Biochemist: The target is the HTH-type transcriptional regulator LrpC from Alphaproteobacteria: MKVLDQTDRDIINVLAADARAPLAEIGKTVGLSGPAVGERLRRLQEAGVIEGFTARIDPEALGYTMEAIVRIKPRSKQMHAVEEMIRLEPRLTACDRVTGEDCFVARLMLVKVSELDEILLPLHERAETHTSIVKSSLIRNRLPDLDPKPNKGRKT

The starting minibinder is: GRARRVYRRVEREFLEVRRYYRRLRRLGGEEDPDYEALEYAYRRYRKRYRNGEYYNFRLFRELGEIFIKFAREVLRNVRRELRRL

Predicted structure:
């Protein structure tokens, strides 16, 4: 199975900055012809390295003024019910189940702070919740290191 | 229109679950937290429909499909419990 080479990583970086970059322009950046870039893209998509293309939308343009991070811990026997309520809440944009106590960490978009209680109220019979309002986002939607190597343990 | 068709399908699926769940409860079956969540979700979906809150039809349909999947899971569980009685 072929691992990513540096040319693949360079192509991915160009696309991360502008997914609509023409193949010829990508080629100029990475030292390939447009058709050669196209061939690499096809392989990256077939391999599942590139999962797809979509539009990134600014939530503020939609009228959202705040984001919250909500930690959700289902009560006994409520796990599946809470999962389905999460799936059915259109104001949630992400939700992960994390290690430790059975807990979900979700991102919630709000137009105003008063909606927080309205959205979370149905969960309070079924889960404990802890909410933090996002004050600012230092990093958003950044790709990770494209050539990761395991860090060895730190001694400090 | 099309929102009405989605809503009627959601309603039909919920009412079937409710019918079996009420029978299970009459026969001494235990409360089911999944049914309780489903009932709440249905009331919320119904309120959206009645208030005309389906201007984003794609989202309205998507939530309906999630609901129907959940309803069918609950129904299977309730029917299984009924067979045990």
């Amino acid at each position: 199975m072929k691992v990513l080479d540096q040319t693949d990583r360079d192509i991915i970086n160009v696309l991360a900055a502008d997914a609509r970059a023409p193949l010829a322009e990508i080629g100029k950046t990475v030292g390939l012809s447009g058709p050669a870039v196209g061939e690499r893209l096809r392989r990256l998509q077939e391999a599942g390295v590139i999962e797809g293309f979509t539009a990134r939308i600014d939530p503020e343009a939609l009228g959202y003024t705040m984001e919250a991070i909500v930690r959700i811990k289902p009560r006994s026997k409520q796990m599946h019910a809470v999962e389905e309520m999460i799936r059915l809440e259109p104001r949630l944009t992400a939700c992960d189940r994390v290690t430790g106590e059975d807990c979900f960490v979700a991102r919630l978009m709000l137009v105003k702070v008063s909606e927080l209680d309205e959205i979370l109220l149905p969960l309070h019979e079924r889960a404990e919740t802890h909410t933090s309002i996002v004050k600012s986002s230092l990093i958003r939607n950044r790709l990770p290191d494209l050539d990761p190597k395991p860090n060895k343990g730190r001694k400090t | 229109g099309r929102a009405r068709r989605v809503y009627r399908r959601v309603e039909r699926e919920f009412l079937e679950v409710r019918r079996y769940y009420r029978r299970l409860r009459r026969l001494g079956g235990e409360e089911d937290p999944d049914y309780e969540a489903l009932e709440y979700a249905y009331r919320r979906y119904r309120k959206r429909y009645r208030n005309g809150e389906y201007y984003n039809f794609r989202l309205f349909r998507e939530l309906g499909e999630i609901f129907i999947k959940f309803a069918r899971e609950v129904l299977r569980n309730v029917r299984r419990e009924l067979r045990r009685l």

Structural biologist: None of these binders has been made or assayed, so all structures and binding effects are predictions.

Biochemist: What comes of the first step, Y40->W with I66->R in the binder?

Structural biologist: Y40, in helix 2, rests against target M85 and P122, and I66, in helix 3, against target R87 and L88. The pair outperforms the start in silico and becomes the baseline. Both new residues keep those contacts, and R66 adds a salt bridge to target E84, despite the positive R87 nearby. Binder E36, R48 and F67 also pick up target R126, P90 and L88, respectively. The larger ring and the new charge may both help.

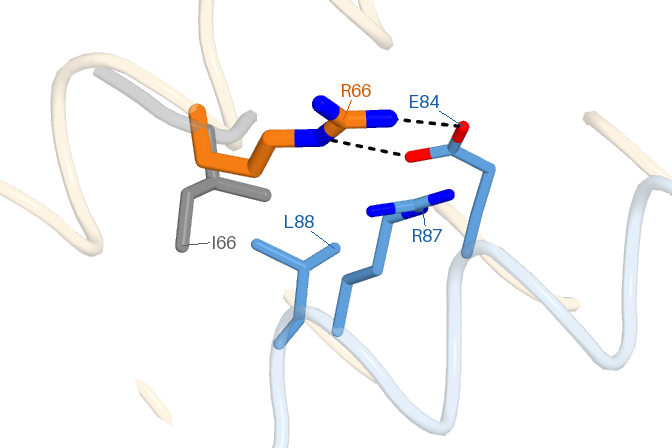
I66->R beside target E84, R87 and L88, with the old side chain gray, the new one orange and target residues blue. Only one of the repeated predictions is pictured each time, with dashes for its possible hydrogen bonds; some don't hold up in repeat predictions, and the text doesn't count them.

Biochemist: And R66->E?

Structural biologist: This reverses the charge paired with target E84. The variant is expected to be a much weaker binder, and no reliable complex emerges. Glutamate probably repels E84, so R66 stays.

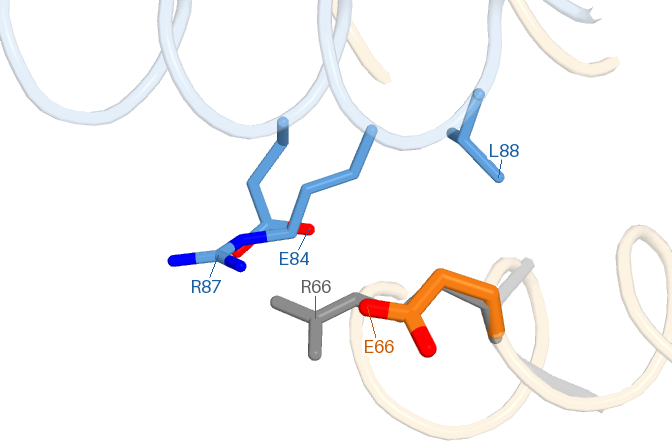
R66->E with target E84, R87 and L88.

Biochemist: What about P33->H with L63->D?

Structural biologist: P33 touches target Q78, while L63 lies on target L88 and P90. This step underperforms badly in silico, leaving the binding arrangement uncertain. Putting a charge against a nonpolar patch is a plausible cause, though histidine may contribute.

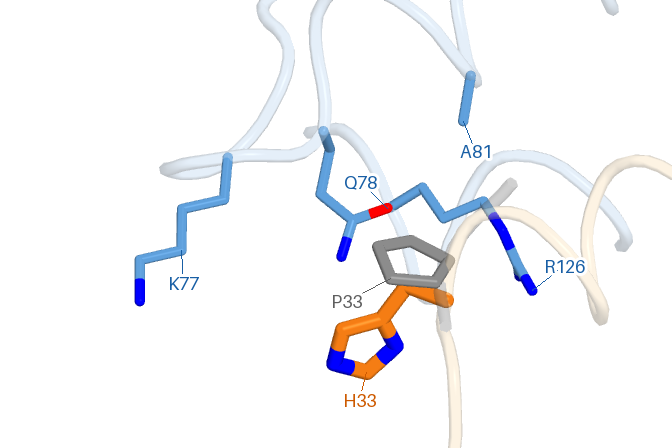
P33->H near target K77, Q78, A81 and R126.

Biochemist: How do F67->I and E73->K fare together?

Structural biologist: In helix 3, F67 contacts target L88, and E73 hydrogen-bonds to target H80, close to E84. The design is expected to be a weaker binder than the baseline. I67 still reaches L88, but K73 finds no lasting partner, and binder L59 takes over from R48 on target P90. The lost hydrogen bond may matter, but the replacements aren't separated.

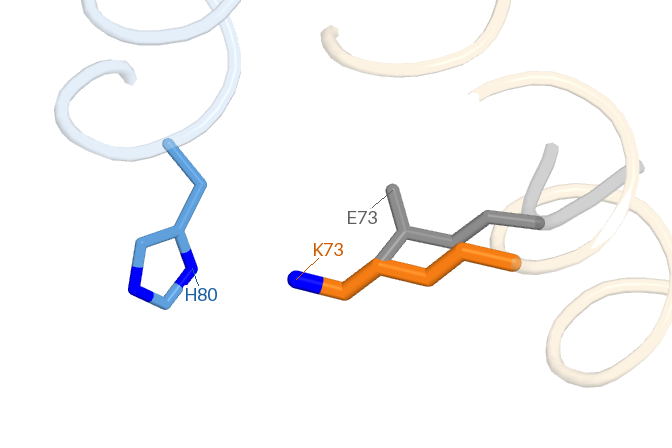
E73->K beside target H80.

Biochemist: What does R44->L do?

Structural biologist: R44, in helix 2, forms a salt bridge with target E89. Leucine outperforms it by a wide margin in silico and joins the baseline. L44 only grazes target L88, E89 and P90, so direct contacts hardly explain the gain. Perhaps this partly nonpolar patch suits leucine better than a long charged side chain.

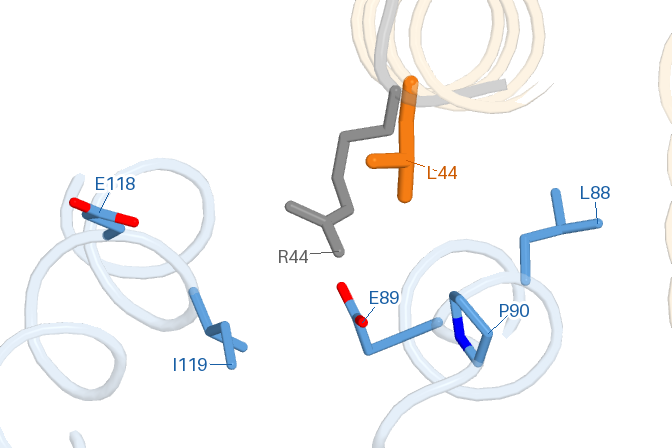
R44->L with target L88, E89, P90, E118 and I119.

Biochemist: And A37->S with R66->D?

Structural biologist: A37 nestles against target A81 and M85, and R66 pairs with target E84. A far weaker binder is expected, with no dependable docking. Aspartate probably repeats glutamate's charge conflict at 66, while serine's share is unknown.

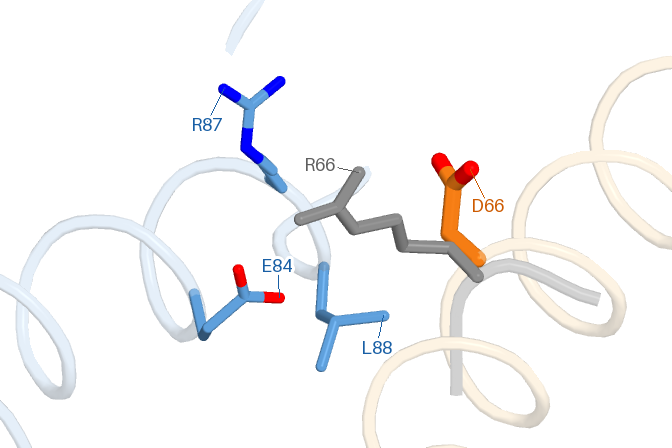
R66->D beside target E84, R87 and L88.

Biochemist: What happens with Y7->F?

Structural biologist: Y7 sits in helix 1 without a lasting target contact. The variant roughly matches the baseline in silico and isn't kept. F7 has no partner on the target either, which likely explains why.

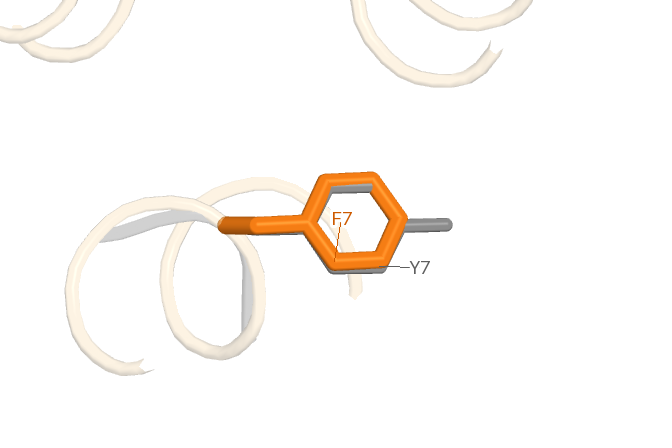
Y7->F, with no target residue close enough to draw.

Biochemist: What about D34->S?

Structural biologist: D34, in helix 2, leans on target H80 and hydrogen-bonds to the backbone of target A81. Serine underperforms in silico. It merely brushes both residues, apparently giving up the bond with little in return.

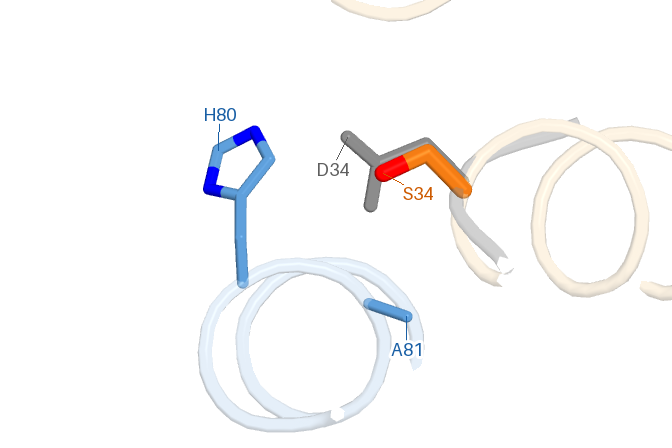
D34->S with target H80 and A81.

Biochemist: And D34->M?

Structural biologist: Starting from the same aspartate contacts, this is also expected to be a weaker binder. M34 lies against target H80 and A81, and binder F70 gains target L88, but that packing seemingly doesn't repay the lost hydrogen bond.

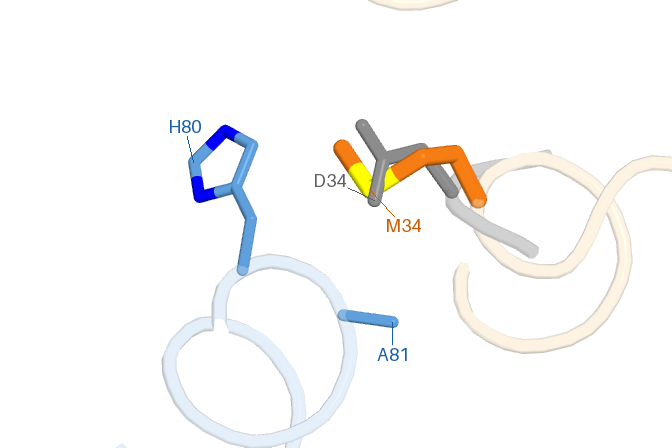
D34->M with target H80 and A81.

Biochemist: How about D34->L together with F70->L?

Structural biologist: D34 still holds target H80 and A81, and F70 rests on target E84. The pair comes out about level in silico, so the baseline stands. The leucines keep the packing, and binder W40 gains target L88. Leucine's shape may offset the missing bond at 34, though the contacts don't distinguish it from methionine.

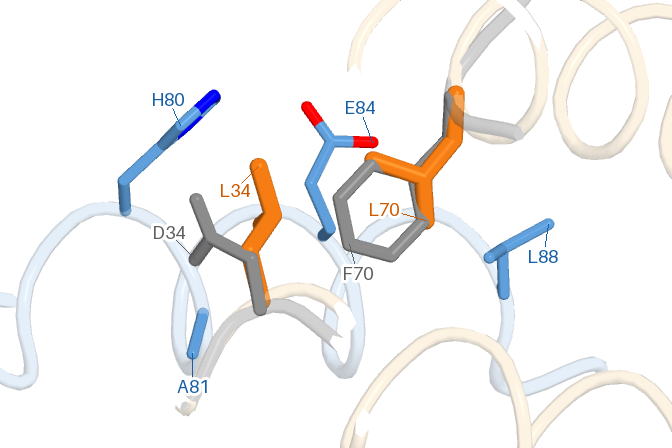
D34->L and F70->L among target H80, A81, E84 and L88.

Biochemist: What follows from P33->L?

Structural biologist: P33, early in helix 2, sits against target Q78. The replacement underperforms heavily in silico. L33 only skims target Q78, A81 and R126, and binder D34 loses both its H80 contact and its bond to A81. Proline may therefore help position its neighbor.

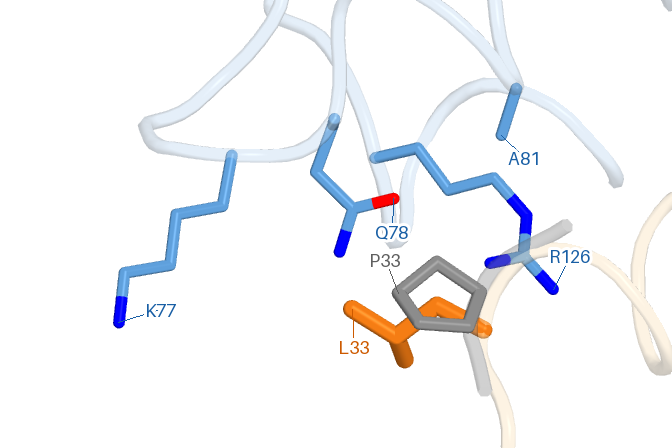
P33->L near target K77, Q78, A81 and R126.

Biochemist: And Y55->S?

Structural biologist: Y55 is in a binder loop and doesn't consistently touch the target. The serine version is expected to be a stronger binder and becomes the baseline. S55 doesn't engage the target either, so the contacts leave this unexplained.

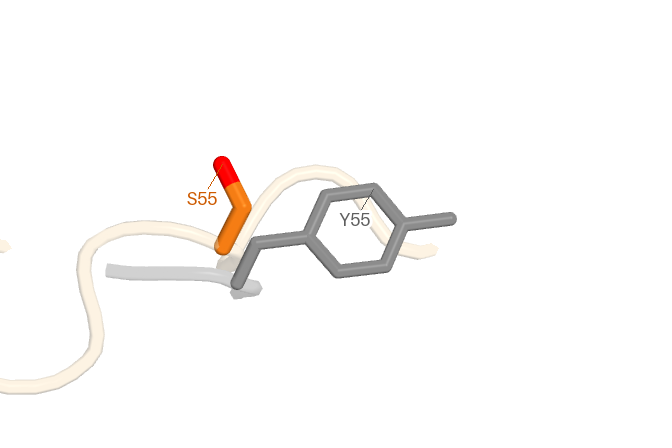
Y55->S, with no target residue near enough to show.

Biochemist: What does D34->L do alone on this baseline?

Structural biologist: It again removes the aspartate that touches target H80 and bonds to A81. Predicted binding is about unchanged, and D34 stays. L34 rests on both residues, suggesting that suitably shaped packing can stand in for the bond.

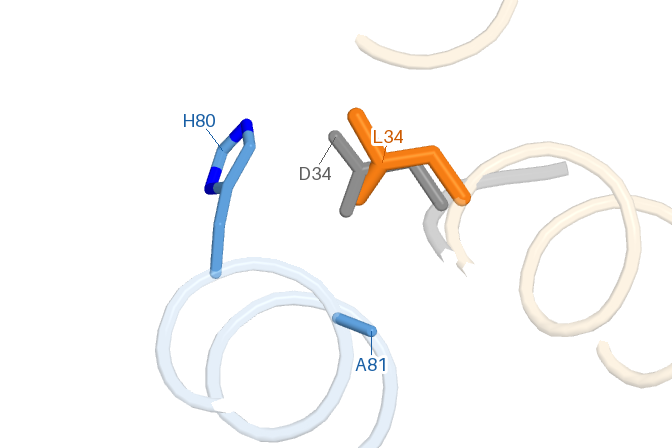
D34->L beside target H80 and A81.

Biochemist: What about R48->D with F70->L?

Structural biologist: R48, in helix 2, contacts target P90, and F70 contacts target E84. This step underperforms in silico. D48 scarcely reaches P90, while L70 keeps E84. Binder F67 loses target L88, although binder E36, W40 and L59 gain packing on R126, L88 and P90, respectively. Since F70->L seems tolerated alongside D34->L, suspicion falls on R48->D.

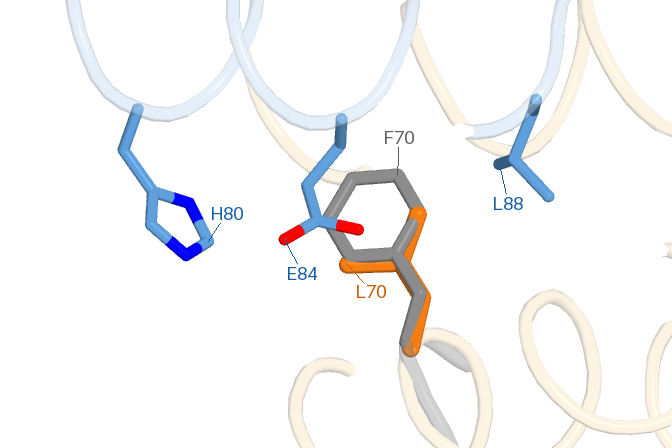
F70->L with target H80, E84 and L88.

Biochemist: How does A37->I fare?

Structural biologist: The methyl group of A37 meets target A81 and M85. With isoleucine, the design is expected to be a much weaker binder, and its placement on the target becomes unreliable. There is probably too little room for a branched side chain.

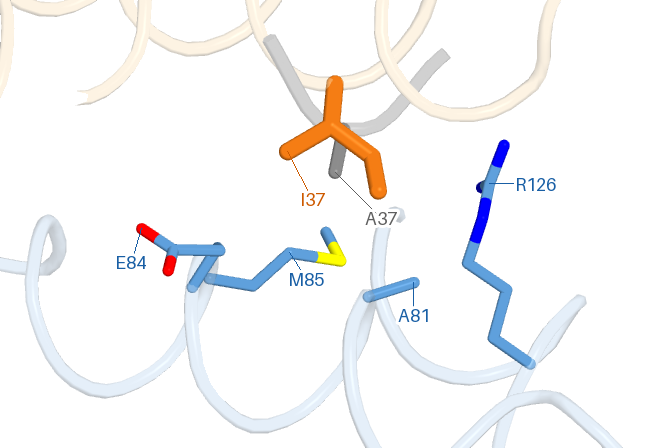
A37->I among target A81, E84, M85 and R126.

Biochemist: And W40->Y?

Structural biologist: In this baseline, W40 covers target M85, E89 and P122. Going back to tyrosine underperforms sharply in silico. Y40 keeps M85 and P122 but not E89, and binder A41 loses target L88. This isolates tryptophan's value in the present design, likely from its broader ring filling the site.

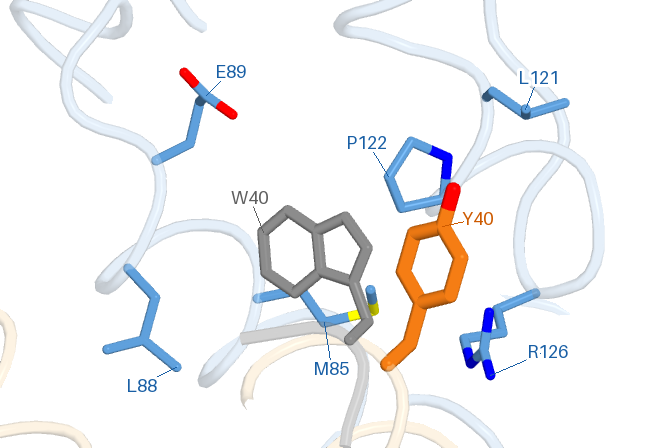
W40->Y with target M85, L88, E89, L121, P122 and R126.

Biochemist: What comes of D34->Q with L63->W?

Structural biologist: D34 engages target H80 and A81, and L63 fits against target L88 and P90. The result is expected to be a far weaker binder, with no trustworthy bound structure. Tryptophan may crowd that patch, but glutamine could share the blame.

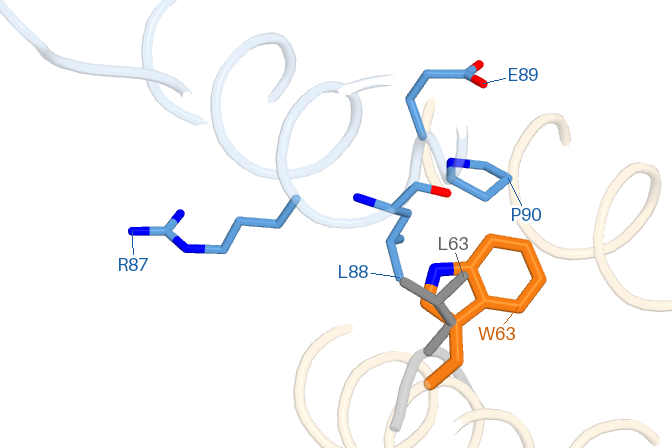
L63->W near target R87, L88, E89 and P90.

Biochemist: And E36->D?

Structural biologist: E36, in helix 2, makes a salt bridge with target R126. Aspartate performs about equally in silico and isn't adopted. The shorter side chain hardly reaches R126, suggesting that this bridge adds little.

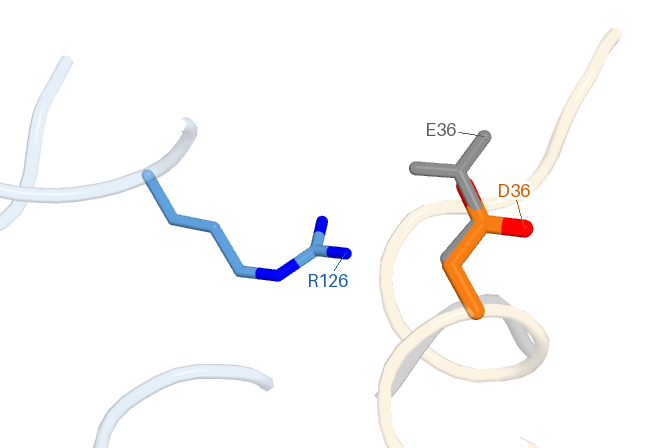
E36->D beside target R126.

Biochemist: Which design is best overall?

Structural biologist: The one carrying Y40->W, R44->L, Y55->S and I66->R. Its interface is confidently modelled, and it is expected to be a far stronger binder than the start: GRARRVYRRVEREFLEVRRYYRRLRRLGGEEDPDYEALEWAYRLYRKRYRNGEYSNFRLFRELGERFIKFAREVLRNVRRELRRL

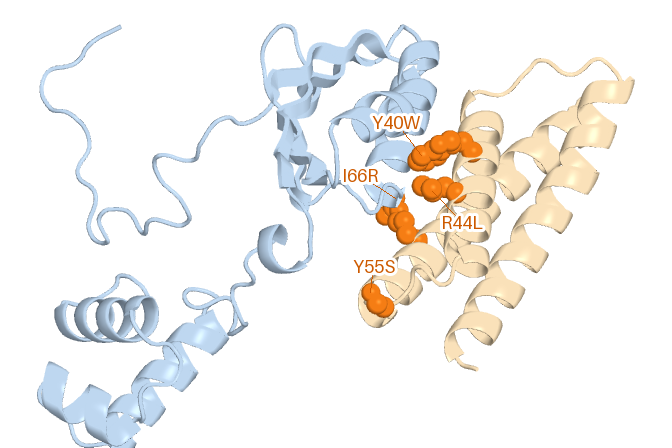
The whole final complex, with the target pale blue, the binder pale orange and side chains that differ from the start as orange spheres.

Biochemist: So what does this target want from a binder?

Structural biologist: The predictions favor close nonpolar packing from binder helices 2 and 3 over target A81, M85, L88, P90 and P122. That means a small alanine at 37, a broad tryptophan at 40 and leucine rather than arginine at 44, which ends up against P90. Binder L63 and F67 complete the patch, though neither is replaced alone.

Around it, they favor proline at 33 against target Q78, and arginine at 66 facing target E84. Position 34 takes a hydrogen-bonding aspartate or a leucine about equally, but serine and methionine fall short. Paired replacements also suggest keeping R48 by target P90 and E73 by target H80. Not every salt bridge is needed, as those to target E89 and R126 appear dispensable.

The predictions most disfavor a negative charge at 66, bulky isoleucine at 37, leucine at 33 and the smaller tyrosine at 40, and probably also an acidic or oversized residue at 63.